User: The target is a PIN domain-containing protein from Streptosporangium.

Target sequence: MEGDVKQALVLDVSVLTECARGDVGIINLIQQFDADRKPLIIPAMAVTGATVELGGDQDQLAVVSGLCRLDSANLTAVSDFKDGVEVGQVLIEVESCTTPWDAHAVTEALLHRCPILTTDYARWKGIVQDLSGGLTIVEIADLGE

Starting minibinder: MKKKALYVKIYGYDDDDDEIEGEAEFFLLVPENASKEEIKKKLKKLKKKAKEYNFEDFENLSVEVVEMDVRVKFNV

Expert: Every structure and effect on binding described here is computed rather than measured.

User: What do the binder edits Ala5Pro, Leu28Ile, Asn54Gln and Arg71Leu do?

Expert: Ala5 grazes target Leu29, Leu28 rests on target Ala141 and Leu143, and Asn54 and Arg71 meet target Tyr121 and Gln32, respectively. The mutant ranks far lower. The binder shifts, and its Leu29 loses a backbone hydrogen bond to target Ala141. Proline may distort the first strand, though its effect is not isolated.

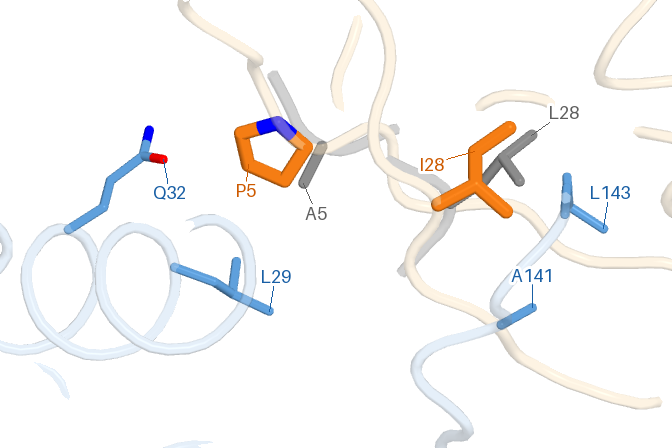
Leu28Ile and Ala5Pro near target Leu29, Gln32, Ala141 and Leu143, with old side chains gray, new ones orange and target residues blue. Only one of the repeated predictions is pictured each time, with dashes for its possible hydrogen bonds; only those that persist from model to model count as bonds in the text.

User: What about Asp16Gly, Lys73Pro and Phe74Tyr?

Expert: None of the original residues steadily touches the target. Predicted affinity holds about level, so the parent sequence stays. Pro73, in the second helix, reaches target Gln32, apparently to little effect.

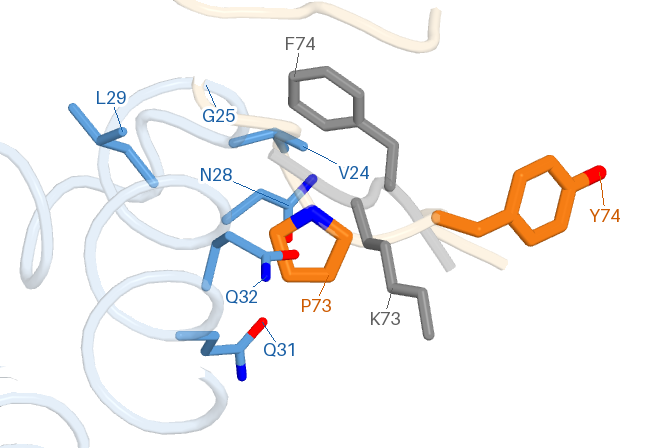
Lys73Pro and Phe74Tyr near target Asn28, Leu29 and Gln32.

User: And Phe27Glu, Lys45Tyr and Phe74Met?

Expert: Phe27, on the second strand, nestles against target Leu29, Phe33, Leu117 and Val138. Lys45 brushes the target's tail, and Phe74 has no steady partner. Predicted affinity decreases sharply. No reliable binding pose emerges, plausibly because a charged glutamate suits that hydrophobic patch poorly.

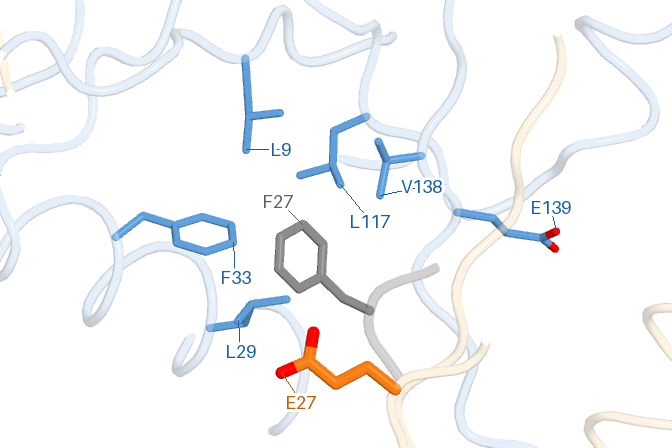
Phe27Glu, overlaid on the parent's pose, near target Leu29, Phe33, Leu117 and Val138.

User: What if Phe27Glu comes with Phe26Asn and Glu56Trp?

Expert: Next to Phe27 and its patch, Phe26 lies against target Glu139, while loop residue Glu56 pairs with target Lys125. This mutant also ranks far lower. It cannot be placed with confidence, and the shared Phe27Glu is the natural suspect.

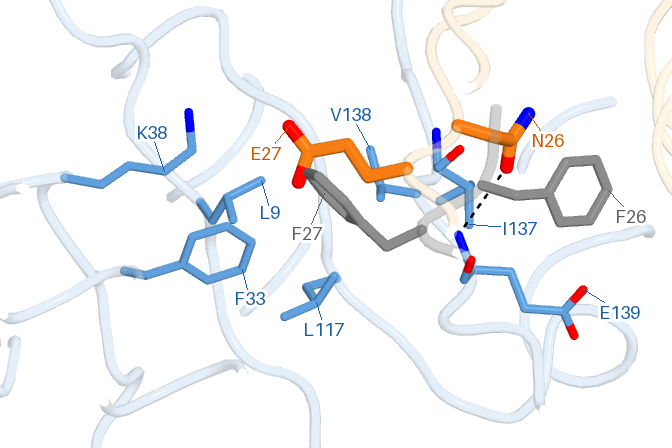
Phe27Glu and Phe26Asn near target Phe33, Leu117, Val138 and Glu139.

User: How do Phe26His, Leu46Tyr and Arg71Asn fare?

Expert: The old residues touch target Glu139, Leu143 and Gln32, respectively. There is a large decrease in predicted affinity. Tyr46 hydrogen-bonds to target Glu139, but His26 hardly reaches it, and binder Glu25 loses its backbone bond there. Frayed pairing between the binder and target strands may outweigh the new bond.

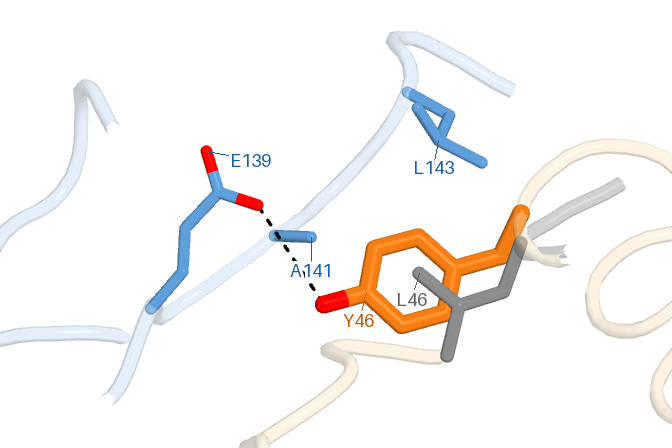
Leu46Tyr near target Glu139, Ala141 and Leu143.

User: What happens with Glu25Lys, Phe26Leu, Leu28Ala and Arg71Lys?

Expert: The first three positions run along target Val138, Glu139, Ala141 and Leu143, and Arg71 meets target Gln32. The mutant ranks far below the parent sequence. Its pose is uncertain, so contacts cannot explain this, though smaller side chains at 26 and 28 may leave the strand poorly supported.

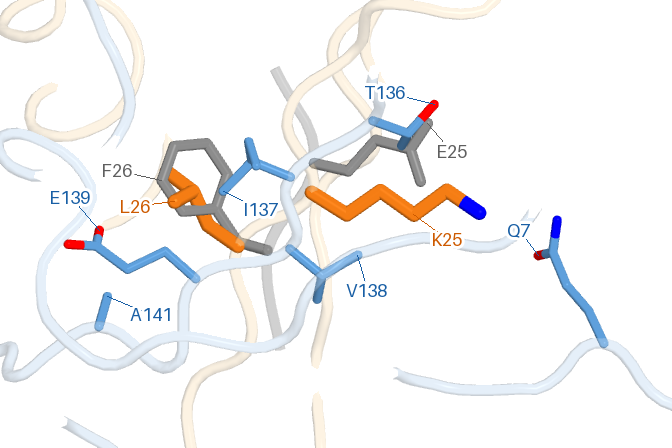
Glu25Lys and Phe26Leu near target Thr136, Val138 and Glu139.

User: And Ala5Ile, Leu46Val, Val70Thr and Phe74Val?

Expert: Leu46, in the first helix, leans on target Leu143. Ala5 and Val70 skim target Leu29 and Asp36, and Phe74 makes no lasting contact. Predicted affinity decreases greatly. Ile5 presses against target Leu29, the binder moves, and its Lys42 loses a salt bridge to target Asp142. Altered packing may be displacing it.

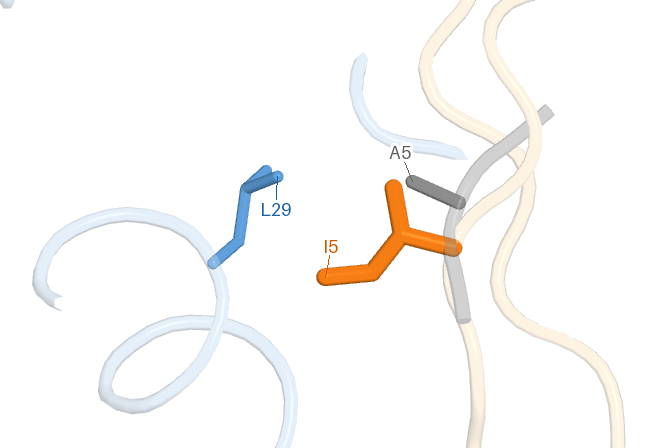
Ala5Ile beside target Leu29.

User: What about Ala5Asp, Lys49Pro, Glu56Arg and Arg71Tyr?

Expert: Lys49 and Glu56 form salt bridges with target Glu139 and Lys125, while Ala5 and Arg71 lie by target Leu29 and Gln32. This one ranks much lower. Both bridges vanish, and in a shifted pose Tyr71 meets target Phe33. Lost charge pairing and a proline in the first helix could both contribute.

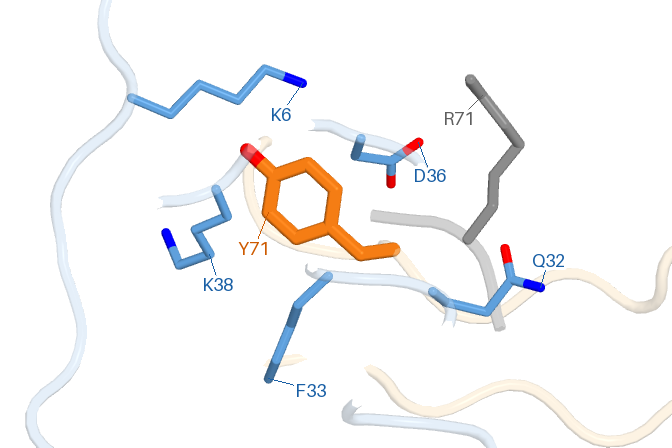
Arg71Tyr near target Gln32, Phe33 and Asp36.

User: What do Glu52Arg, Asn54Lys, Asp69Glu and Val72Thr do?

Expert: Only Asn54 has a steady partner, target Tyr121. The ranking barely moves. Lys54 only grazes that ring and the bonds to target Lys125 disappear, perhaps offset by new packing on target Ile140 and by binder Tyr53 reaching the ring.

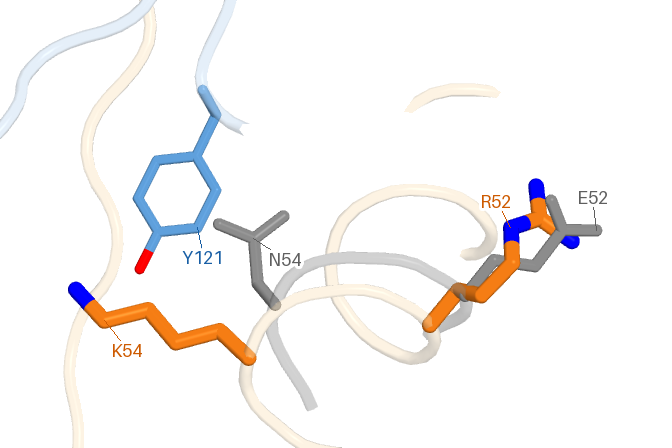
Asn54Lys and Glu52Arg near target Tyr121.

User: And Phe26Arg, Lys45Ile, Lys49Glu and Tyr53Asp?

Expert: Phe26 and Lys49 engage target Glu139, Lys45 skims the target's tail, and Tyr53's backbone bonds to target Lys125. Predicted affinity decreases steeply. Arg26 takes over the salt bridge to target Glu139, but binder Glu25 loses its backbone bond there. Two new acids near that glutamate may be too much negative charge.

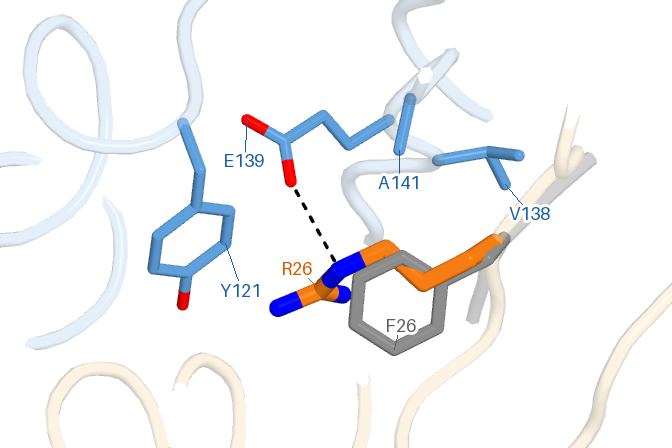
Phe26Arg near target Tyr121, Val138, Glu139 and Ala141.

User: How about Phe26Tyr, Asn54Gln and Val72Asn?

Expert: Phe26 touches target Glu139, Asn54 touches target Tyr121, and Val72 has no steady contact. Predicted affinity increases, and this mutant becomes the parent sequence. Tyr26 keeps its packing, while Gln54 adds a hydrogen bond to target Tyr121. Glutamine's longer reach may help, but it also appeared in the first mutant, and no edit is isolated here.

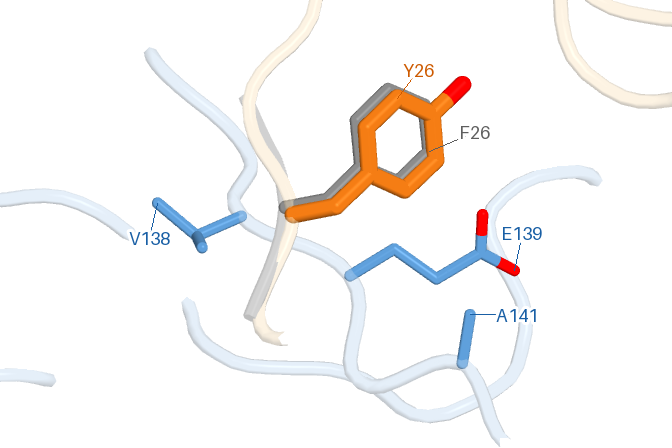
Phe26Tyr near target Val138, Glu139 and Ala141.

User: From that parent, what do Glu25Asn, Glu67Pro and Phe74His do?

Expert: Glu25 lies on target Val138 and bonds to the backbone of target Glu139. Phe74 now touches target Val5 and Asp36, and Glu67 has no partner. The mutant ranks about the same. Despite a shifted pose and lost contacts at 74, Asn25 keeps both interactions, suggesting they need no acidic side chain.

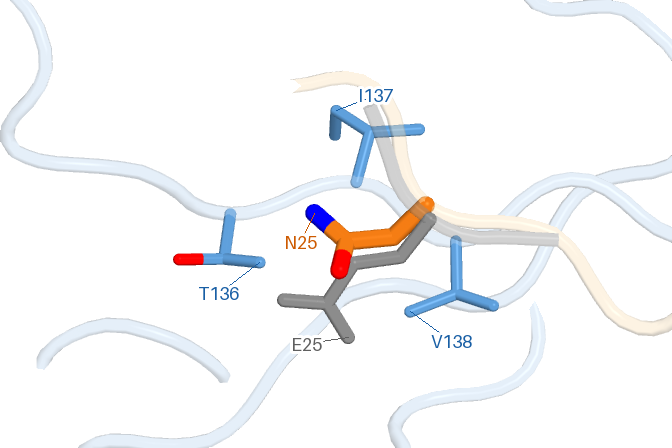
Glu25Asn near target Thr136, Ile137 and Val138.

User: And Lys3Met, Leu28Ala and Lys42Glu?

Expert: Both lysines pair with target Asp142, and Leu28 covers target Ala141 and Leu143. The result ranks far lower. Both salt bridges go, and Ala28 no longer reaches target Ala141. Removing positive charge and hydrophobic bulk together probably loosens the hold on the target's acidic tail.

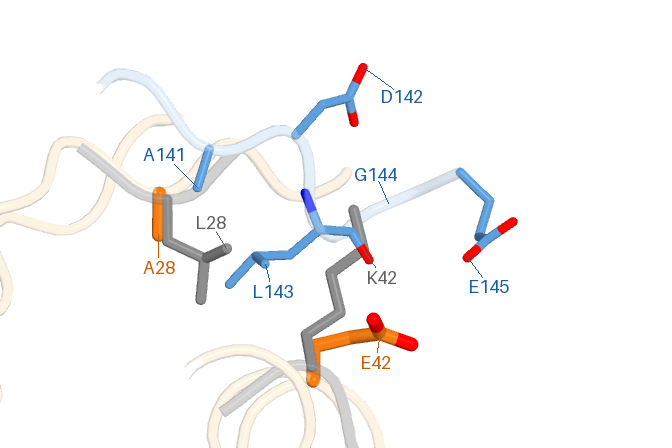
Lys42Glu and Leu28Ala near target Ala141, Asp142 and Leu143.

User: What happens with Phe27Tyr, Glu52Lys, Val70Lys and Phe74Tyr?

Expert: Phe27 occupies the hydrophobic patch, now including target Ile140. Val70 and Phe74 lie by target Asp36, and Glu52 has no steady contact. Predicted affinity is essentially unchanged. Positions 70 and 74 lose touch, but Tyr27 keeps every contact, so the aromatic ring seems to be what matters.

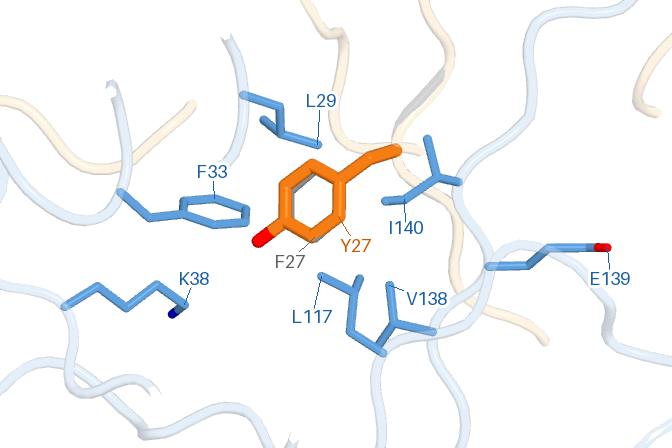
Phe27Tyr near target Leu29, Phe33, Leu117, Val138 and Ile140.

User: What about Lys3His, Glu25Lys, Tyr53Asp and Glu56Trp?

Expert: Lys3 pairs with target Asp142, Glu25 flanks the target's strand, and Tyr53 and Glu56 hold target Lys125. This mutant ranks level with the parent sequence. The bonds from 3, 53 and 56 go, but Lys25 reaches target Thr136 and forms a salt bridge with target Asp4, possibly compensating.

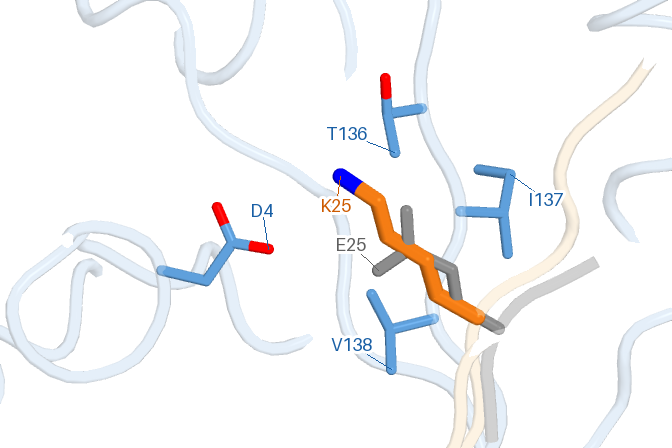
Glu25Lys near target Asp4, Thr136 and Val138.

User: And Glu25Met, Leu28Phe, Lys42Arg and Phe74Gly?

Expert: The old residues' partners include target Val138, Leu143, Asp142 and Asp36, respectively. Predicted affinity hardly changes. Met25 adds target Thr136, Phe28 keeps leucine's contacts, Arg42 switches to the backbone of target Gly144, and Gly74 loses contact. Position 28 apparently accepts a larger hydrophobic group.

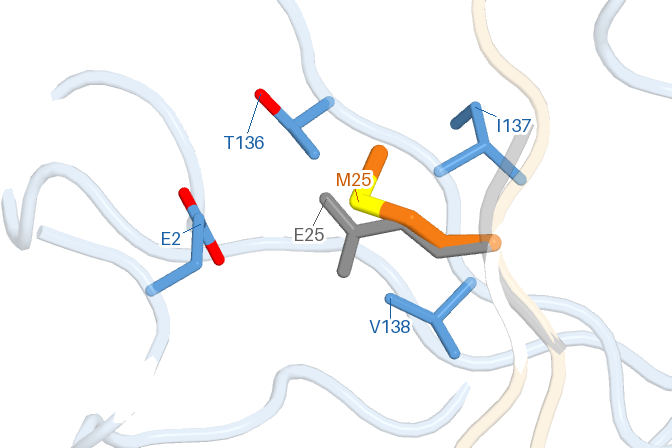
Glu25Met near target Glu2, Thr136 and Val138.

User: How do Glu25His, Glu37Lys, Lys42Gln and Tyr53Asp fare?

Expert: Glu25 meets target Val138 and Glu139, Lys42 holds target Asp142, Tyr53 bonds to target Lys125, and Glu37 has no partner. The mutant ranks higher and becomes the parent sequence. His25 adds packing on target Thr136, Gln42 bonds to the backbone of target Gly144, and Asp53 keeps its backbone bond despite the like charge of target Glu139 nearby. Similar contacts arose in mutants that ranked level, so they do not fully explain the gain.

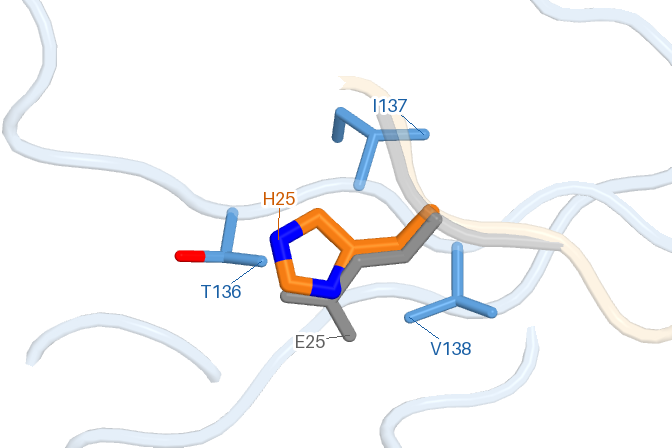
Glu25His near target Thr136, Ile137 and Val138.

User: What do Lys41Phe, Asp53Arg, Gln54Tyr and Asn75Arg do?

Expert: Asp53 and Gln54 hydrogen-bond to target Lys125 and Tyr121, and the other two lack steady contacts. Predicted affinity decreases. Arg53 pairs with target Asp120 and Tyr54 bonds to target Glu139, but both earlier bonds go, and binder Phe27 loses target Ile140. The bulkier residues may seat the binder less snugly.

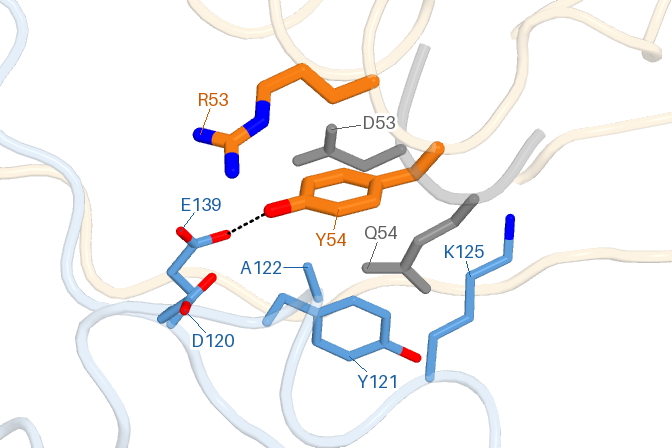
Asp53Arg and Gln54Tyr near target Asp120, Tyr121, Lys125 and Glu139.

User: Which design ranks highest overall?

Expert: The one carrying Glu25His, Phe26Tyr, Glu37Lys, Lys42Gln, Tyr53Asp, Asn54Gln and Val72Asn, which ranks far higher than the start: MKKKALYVKIYGYDDDDDEIEGEAHYFLLVPENASKKEIKKQLKKLKKKAKEDQFEDFENLSVEVVEMDVRNKFNV

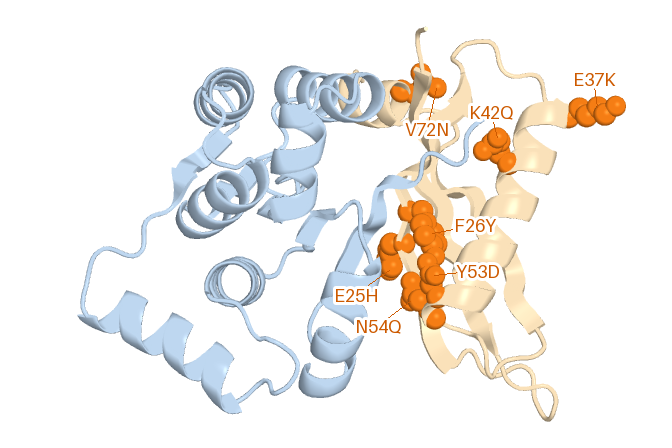
The whole complex, with the target pale blue, the binder pale orange and side chains that differ from the start as orange spheres.

User: What does this target want from a binder?

Expert: The predictions favor a strand, binder positions 25 to 29, whose backbone pairs with target Glu139 and Ala141. Position 27 suits phenylalanine or tyrosine, facing target Leu29, Phe33, Leu117, Val138 and Ile140. The same two rings suit 26, and leucine or phenylalanine suits 28, while 25 tolerates varied side chains. Binder Leu29 adds packing against target Gly25 and Ile140.

In the first helix, they favor Leu46 against target Leu143, Lys49 opposite target Glu139, Gln54 at target Tyr121, and a hydrogen-bond donor at 42 for the target's tail.

Because edits came in groups, what to avoid is an inference: glutamate at 27, alanine at 28, proline at 5 or 49, and acids at 42 or 49, which face acidic target residues. New side-chain contacts appear to be a poor trade for lost backbone pairing.